# Editing a minibinder against a bacterial GNAT acetyltransferase

The target is a bacterial N-acetyltransferase of the GNAT family, possibly one domain of a larger protein.

Target sequence: MEQSTSASFIRPATAQDAGRIAEILVFNNRLNFFPIFKDEQYSFCEMQVVSLAQQLAESRDALARTFVWDDGVLRGFVRIQGREVEKLFVDPCFQGRGVGAALLRFAVTHFEADHLWALEANESARRFYSVHGFAPTGESRFEEGTDQRLLLLHRQN

The site spans helices, strands and loops and is largely polar and acidic, with a few basic and hydrophobic side chains. The binder has 66 residues and meets it mainly through helices 2, 3 and 4.

Starting binder: VTEDEDDDEFMRSITLADRELLRAAGLGALYASLRALGSPSNFSPSQKEEFRALKRRLLELRRAAA

Predicted starting complex, target first:
């Protein structure tokens, strides 16, 4: 009988993961968020792997709330704040293998995560969360420092 | 209101215009890296000090632009 579950590859992050987590953040920003925000200086100048990794490695709190998918390669991570999915990212090169779904299920089952904020303009993320039982509440806000709206999505029971 | 609560509220208050002021002052990269960590109340002591210096500078820049 297959004994592996999606949770078998998910472990707490450590400071040694900071470089890889930063890569996933920067790469996702450049590929998926730059087309929405169109802020070249932010995406290609200000957001850099080395400096972000150094800051993340120093942030004991952020690491303690972060869980990574590691099957020999760190392919994605989730960061949880209370019952919020604060961040969920998968390396674009490894998408389509169920990593994102497994991380989301982990957040739901182990932390009772029930809400998140998704960019209105990020249609693929909104479809992903919809397929996994998260729906708009009607509440929205602007993302700090931008002209883009975030929609509050809540888990349907 | 605690200093941590004030910091969290300040971060949430940052506008697009504020980001342009920070960028012009050479603080864009610092802002970007701190923003990616989440709420200032959860920063390390050295990161809180960096954020509070950025906060003080932004308040000055807002006044000069007004």
């Amino acid at each position: 009988m297959e004994q592996s579950t999606s949770a078998s590859f998910i472990r707490p992050a450590t400071a040694q993961d900071a470089g890889r987590i930063a890569e996933i953040l920067v790469f996702n920003n450049r590929l998926n968020f730059f087309p929405i925000f169109k802020d070249e200086q932010y995406s290609f100048c200000e957001m850099q792997v080395v400096s972000l990794a150094q800051q993340l490695a120093e942030s004991r709190d952020a690491l303690a709330r972060t869980f990574v998918w590691d099957d020999g390669v760190l392919r994605g991570f989730v960061r949880i704040q209370g019952r919020e999915v604060e961040k969920l990212f998968v390396d674009p090169c490894f998408q389509g293998r169920g990593v994102g779904a497994a991380l989301l299920r982990f957040a739901v089952t182990h932390f009772e995560a029930d809400h998140l904020w998704a960019l209105e303009a990020n249609e693929s993320a909104r479809r992903f969360y919809s397929v996994h039982g998260f729906a708009p509440t009607g509440e929205s806000r602007f993302e700090e420092g931008t002209d883009q709206r975030l929609l509050l999505l809540h888990r349907q029971n | 209101v605690t200093e941590d609560e004030d910091d969290d509220e300040f971060m949430r208050s940052i506008t697009l215009a504020d980001r342009e002021l920070l960028r012009a002052a050479g603080l864009g990269a610092l802002y970007a890296s701190l923003r990616a960590l989440g709420s200032p109340s959860n920063f390390s002591p050295s990161q809180k000090e960096e954020f509070r210096a950025l906060k003080r500078r932004l308040l000055e820049l807002r006044r000069a632009a007004a």

Every structure here, and every gain, loss or tie, is computed rather than measured. Each variant is made from, and compared with, the best design so far, called the template.

1. With Gly28 to Lys in helix 3 and Ser44 to Arg in a loop, the variant is expected to be a much weaker binder. In the template, Gly28 grazes target Glu46 and Ser44 hydrogen-bonds to target Glu58. Positive charges might seem suited to these acids, but the variant has no reliable bound arrangement, so contacts cannot show which edit is responsible.

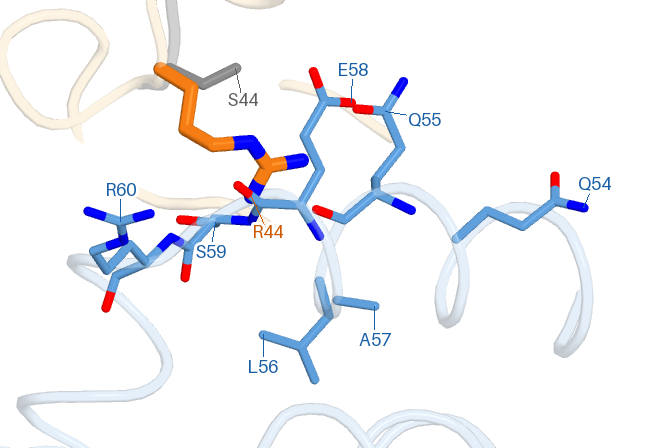
Ser44 to Arg, laid onto the template's pose near target Gln54 through Arg60, with the old side chain gray, the new one orange and target residues blue. Only one of the repeated predictions is pictured each time, with dashes for its possible hydrogen bonds; the discussion ignores those that don't recur across predictions.

2. Ser33 to Asp, in helix 3, is predicted to stabilize the complex. Serine only brushes target Leu52 and Gln55, whereas aspartate rests against both and against target Ser51, to which it hydrogen-bonds. This fuller polar fit probably explains the gain, despite a lost hydrogen bond from binder Ser46 to target Glu58. The variant becomes the template.

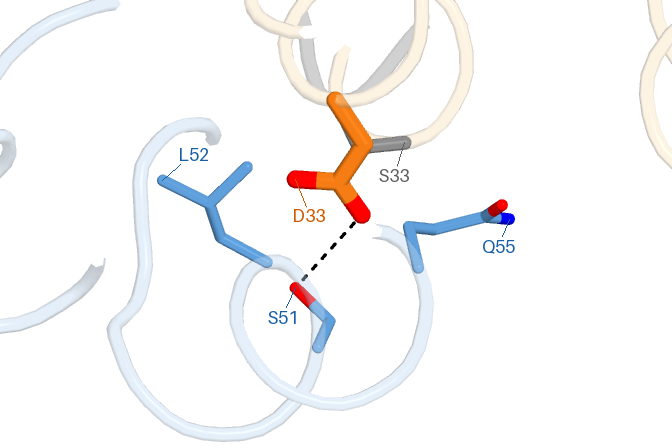
Ser33 to Asp, with target Ser51, Leu52 and Gln55.

3. Ala29 to Pro in helix 3 and Ser46 to Arg in helix 4 are together favored by the calculation. Proline lies against target Glu46, as alanine does. Where Ser46 scarcely reaches target Glu58, arginine forms a salt bridge with it and hydrogen-bonds to target Gln55. Reach and complementary charge plausibly help, though proline's share cannot be separated. Both edits are carried forward.

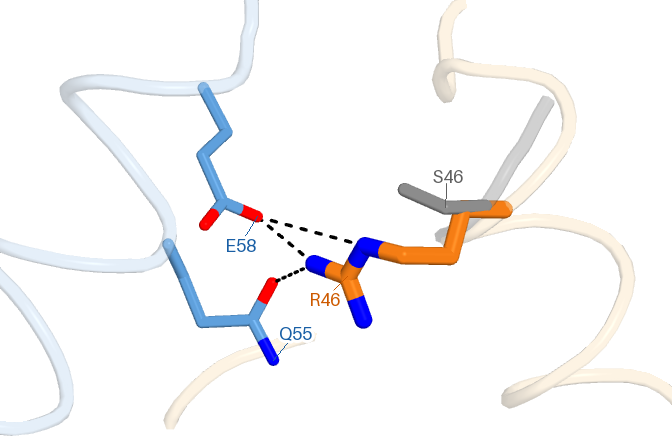
Ser46 to Arg, with target Gln55 and Glu58.

4. Changing Arg23 to Ile in helix 2 and Arg35 to Lys in helix 3 is predicted to destabilize the complex. Isoleucine touches target Gln41 and Glu46 but cannot replace arginine's salt bridges to target Asp39 and Glu46. Lysine keeps the bridge to target Glu143 and loses the hydrogen bond to target Tyr42. Reduced charge pairing may be the cost, even though binder Arg19 now pairs with target Glu46.

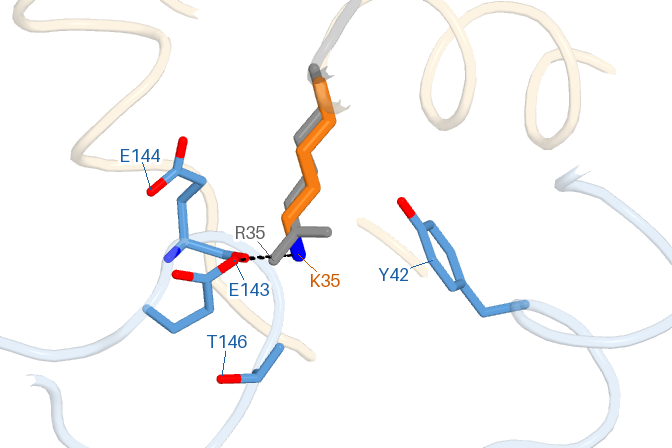
Arg35 to Lys, with target Tyr42, Glu143, Glu144 and Thr146.

5. Asp33 to Phe and Ala36 to Leu, both in helix 3, give what is expected to be a weaker binder. Phenylalanine gains contact with target Leu56 but gives up the hydrogen bond to target Ser51, while leucine extends to target Met47. Binder Leu37 loses its packing against target Gln55 and Leu56, suggesting that the added bulk displaces existing contacts.

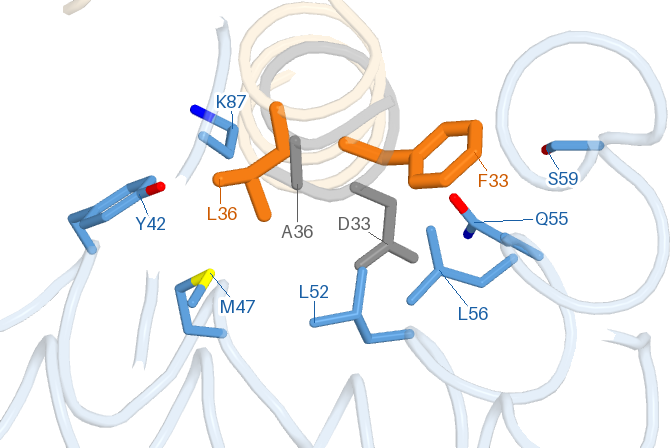
Asp33 to Phe and Ala36 to Leu, with target residues including Met47, Leu52, Gln55 and Leu56.

6. Arg35 to Leu, with Gly38 to Tyr in the loop after helix 3, is strongly disfavored by the calculation. Leucine cannot reproduce arginine's polar bonds to target Tyr42, Glu143 and Glu144. Tyrosine adds a large ring where glycine just reaches target Arg79 and Glu86. Crowding is possible, but no dependable pose emerges to check this.

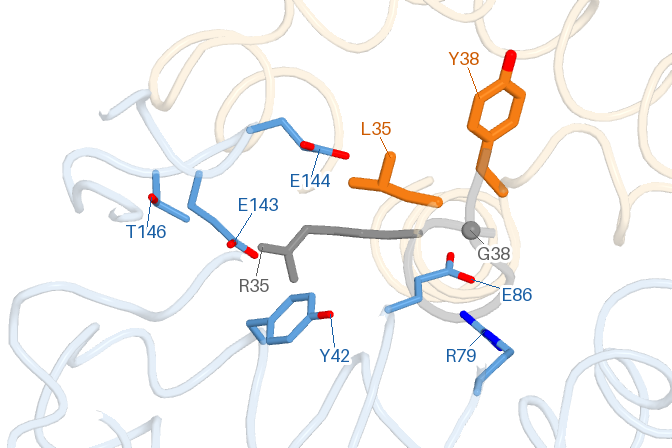
Arg35 to Leu and Gly38 to Tyr, laid onto the template's pose near target Tyr42, Arg79, Glu86 and Glu143.

7. Pairing Asp33 to Phe with the loop edit Asn42 to Ser is predicted to destabilize the complex greatly. The ring retains only target Gln55 from aspartate's partners. Asn42 touches target Asp61 and hydrogen-bonds to target Gln81, while serine bonds to target Arg65 instead. Binder Glu50 also loses its bond to target Gln55, and binder Arg12 comes near the like-charged target Arg141, so the damage may be widely spread.

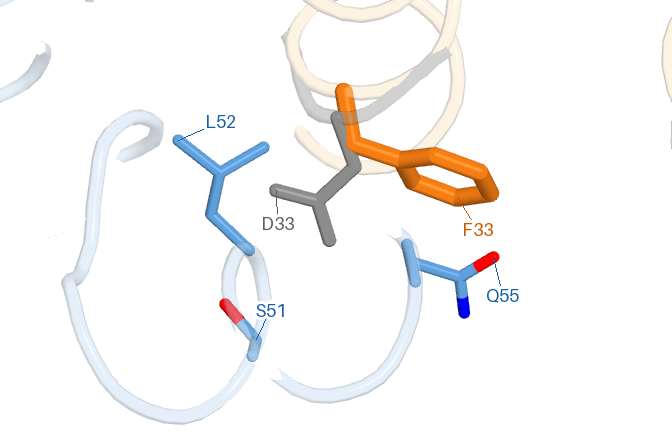
Asp33 to Phe, with target Ser51, Leu52 and Gln55.

8. Asp33 to Val with Ala36 to Phe is disfavored by the calculation. Phenylalanine keeps alanine's contacts and adds target Leu25, Phe77 and Lys87. Valine, however, cannot hydrogen-bond to target Ser51, and binder Arg35 loses its bond to target Tyr42. The extra hydrophobic contact apparently does not make up for the polar losses.

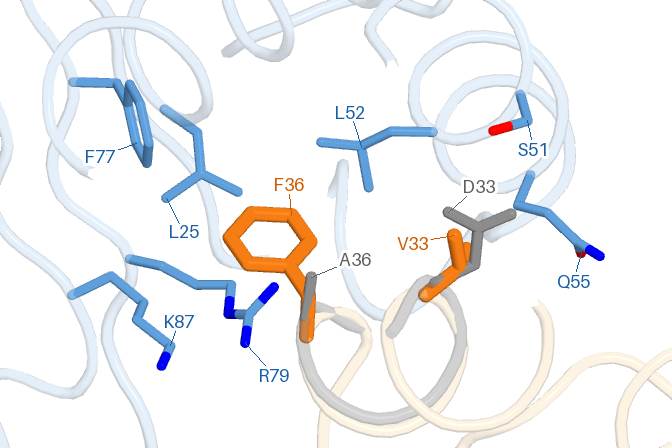
Ala36 to Phe and Asp33 to Val, with target residues including Leu25, Ser51, Leu52, Phe77 and Lys87.

9. Leu30 to Met and Arg35 to Pro, both in helix 3, leave predicted binding about the same. Position 30 has little contact either way. Proline gives up arginine's bonds, including the salt bridge to target Glu143, while its backbone hydrogen-bonds to target Lys87. New bonds from binder Arg23 to target Gln41 and from the binder's Ala32 backbone to target Tyr42 may compensate. The template stays, but Arg35 appears replaceable.

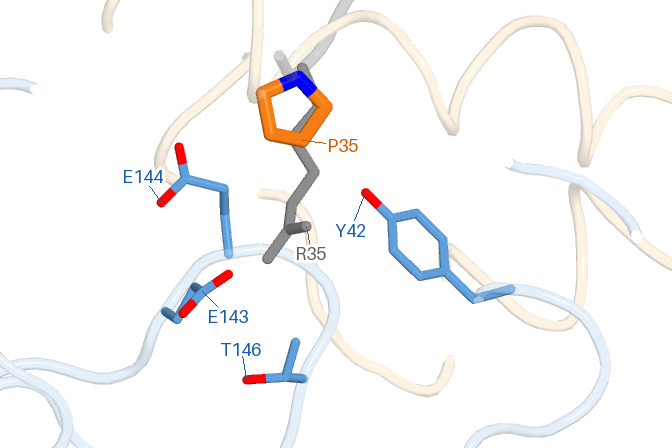
Arg35 to Pro, with target Tyr42, Glu143, Glu144 and Thr146.

10. With Met11 to Lys in helix 1 and Leu16 to Ala in helix 2, the variant is expected to be a stronger binder. Lysine preserves methionine's packing against target Glu144 and adds a salt bridge to it. Position 16 moves its contact from target Gly145 to Thr146, and binder Tyr31 settles against target Glu144. The pair seems to fit this acidic loop better, and both edits enter the template.

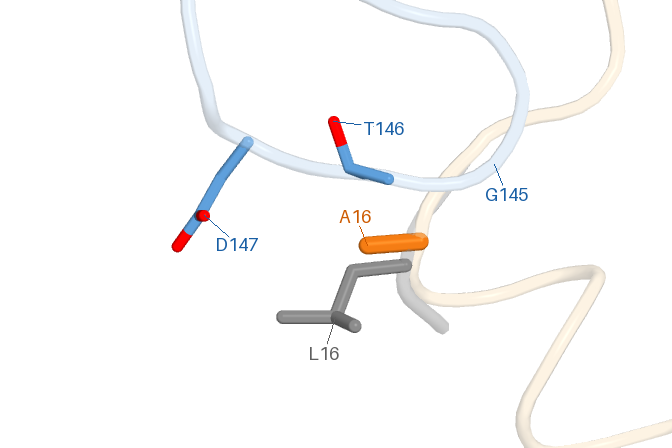
Leu16 to Ala, with target Gly145, Thr146 and Asp147.

11. Ile14 to Gln, in the loop before helix 2, combined with Ala36 to Leu, is predicted to destabilize the complex severely. The binder shifts, losing the backbone hydrogen bonds from position 14 to target Gly145 and from position 36 to target Arg79. Leucine merely skims target Phe44, whereas alanine sits against target Leu52. Side-chain edits can thus undo backbone contacts, although neither edit is isolated here.

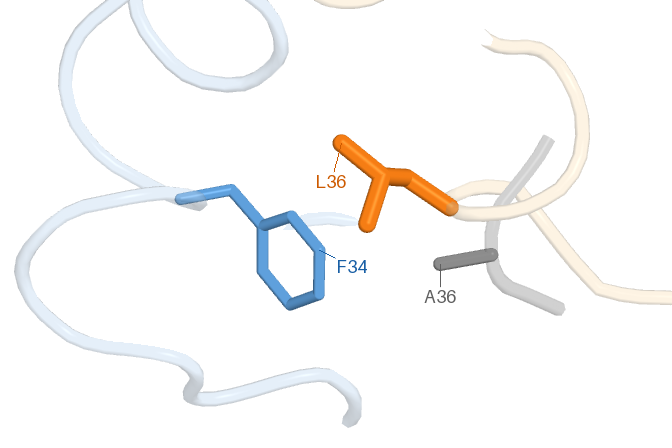
Ala36 to Leu, with the old binder laid onto the new pose and target Phe34 drawn.

12. Asp33 to Ile plus Arg46 to Ala is expected to make a weaker binder. Isoleucine still touches target Ser51 and Gln55 but offers no side-chain hydrogen bond. Alanine is too short and nonpolar to keep arginine's bonds to target Gln55 and Glu58. Either polar loss could account for the decline.

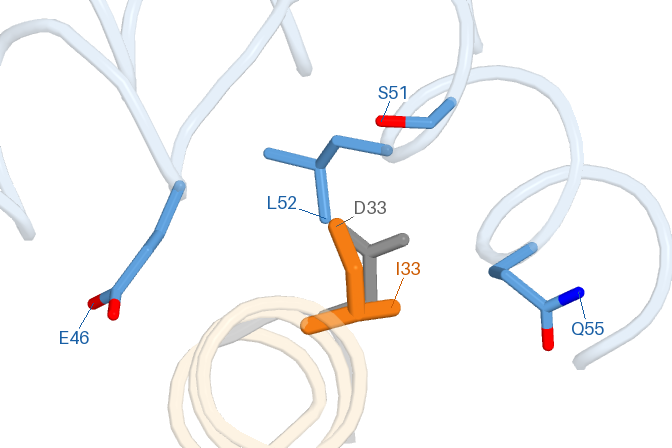
Asp33 to Ile, with target Glu46, Ser51, Leu52 and Gln55.

13. Pro29 to His makes essentially no difference in the calculation. Histidine lies against target Glu46, as proline does, and adds hydrogen bonds to the backbone of target Cys45 and Glu46. The contacts do not explain why these bring no gain. Proline stays.

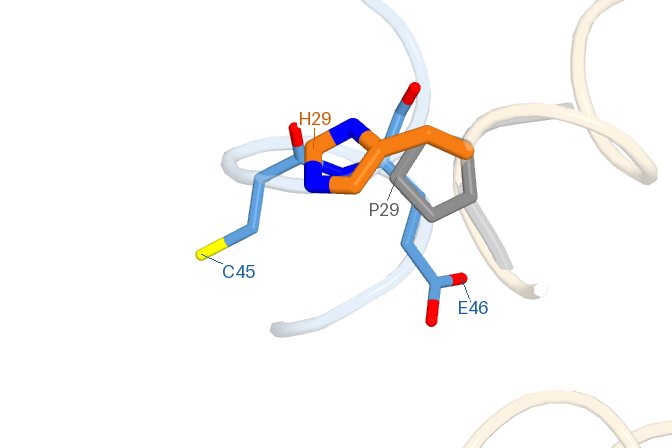
Pro29 to His, with target Cys45 and Glu46.

14. Asp33 to Phe together with Arg35 to Phe is heavily disfavored by the calculation. Phe33 lies against target Ser51 and Gln55, and Phe35 against target Tyr42, Glu143 and Glu144, but the hydrogen bonds and salt bridge of the old side chains are gone. Covering polar groups without giving them partners is probably costly.

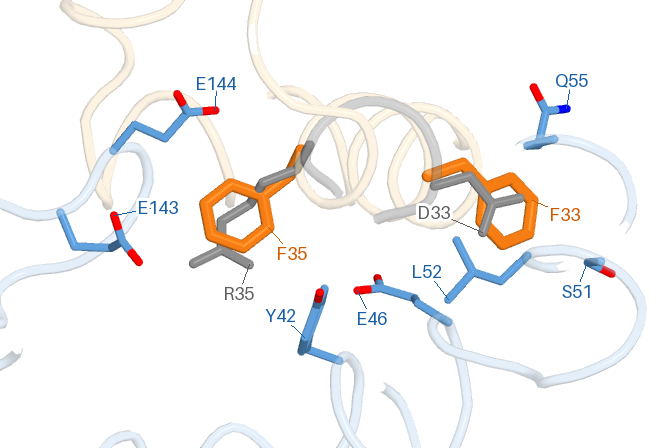
Arg35 to Phe and Asp33 to Phe, with target residues including Tyr42, Ser51, Gln55, Glu143 and Glu144.

15. The loop edits Asn42 to Glu and Ser44 to Tyr are expected to yield a far weaker binder. Glutamate forms a salt bridge with target Arg65, but loses the bond to target Gln81 and brings negative charge near target Asp61. Tyrosine leans on target Ser59 and Arg60 in place of serine's bond to target Glu58. Repulsion and lost hydrogen bonds may both contribute.

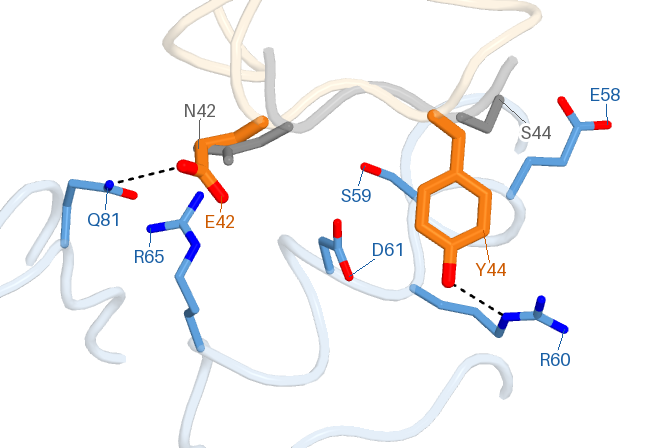
Asn42 to Glu and Ser44 to Tyr, with target Glu58 through Asp61, Arg65 and Gln81.

16. Leu30 to Ser, with Gln47 to Met in helix 4, is predicted to destabilize the complex sharply. Gln47 hydrogen-bonds to the side chain and backbone of target Gln55 and touches target Glu58. Neither new residue holds a steady contact, and the binder shifts. Losing the amide is a plausible cause, though replacing Leu30, which hardly meets the target, might also loosen the binder's fold.

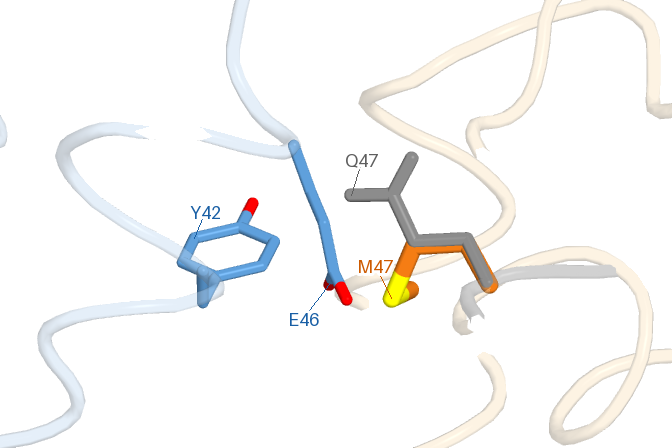
Gln47 to Met, with the old binder laid onto the new pose and target Tyr42 and Glu46 drawn.

17. Leu34 to Phe and Arg35 to Gln, in helix 3, are predicted to be roughly neutral. Position 34 has no steady target contact before or after. Glutamine hydrogen-bonds to target Tyr42, Glu143 and the Glu144 backbone, so it keeps arginine's partners, which may explain why the charge is not missed. The template is unchanged.

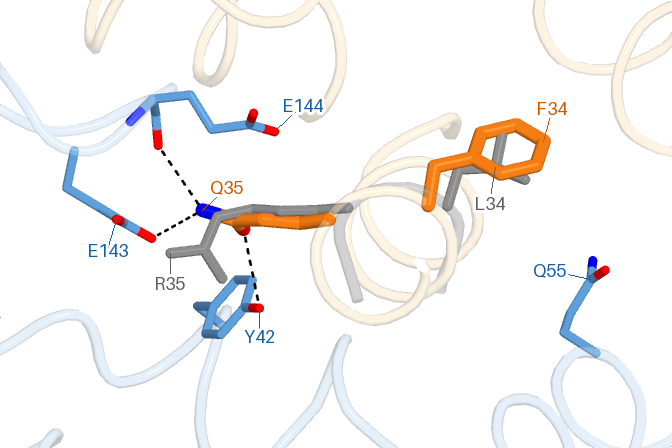
Arg35 to Gln and Leu34 to Phe, with target Tyr42, Gln55, Glu143 and Glu144.

The best design is variant 10, which carries Met11 to Lys, Leu16 to Ala, Ala29 to Pro, Ser33 to Asp and Ser46 to Arg. It is expected to be a much stronger binder than the start, and its interface is modelled with confidence.

Final binder: VTEDEDDDEFKRSITAADRELLRAAGLGPLYADLRALGSPSNFSPRQKEEFRALKRRLLELRRAAA

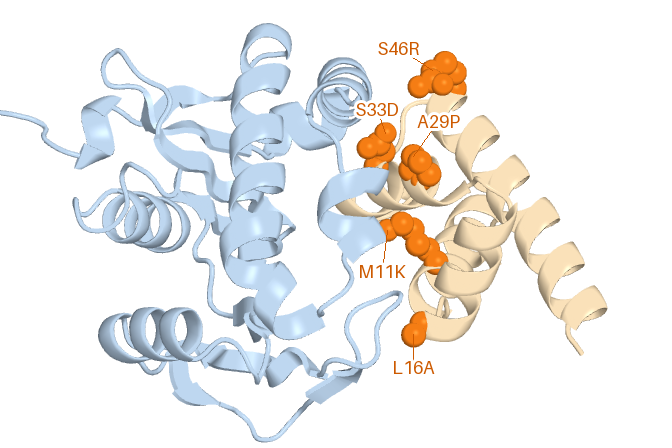
The final complex, with the target pale blue, the binder pale orange and side chains that differ from the start as orange spheres.

Against this target, the predictions favor long basic side chains facing the acidic patches: binder Lys11 at target Glu144, binder Arg19 and Arg23 around target Asp39 and Glu46, and binder Arg46 at target Glu58. They also favor a compact hydrogen-bonding residue at binder position 33, beside target Ser51. Aspartate there is the only gain traced to a single edit. The preferred design keeps the polar Asn42, Ser44 and Gln47, along with Ile14 and a small Ala36, whose backbones bond to the target. Binder position 29 accepts proline or histidine, and position 35 tolerates glutamine or proline in the pairings tried.

The calculation disfavors variants with hydrophobic residues at binder positions 23, 33 or 47, extra bulk at 36, 38 or 44, or an acid beside target Asp61, though each of these comes with a second edit. Overall, it prefers matched charges and well-placed hydrogen bonds to added hydrophobic surface.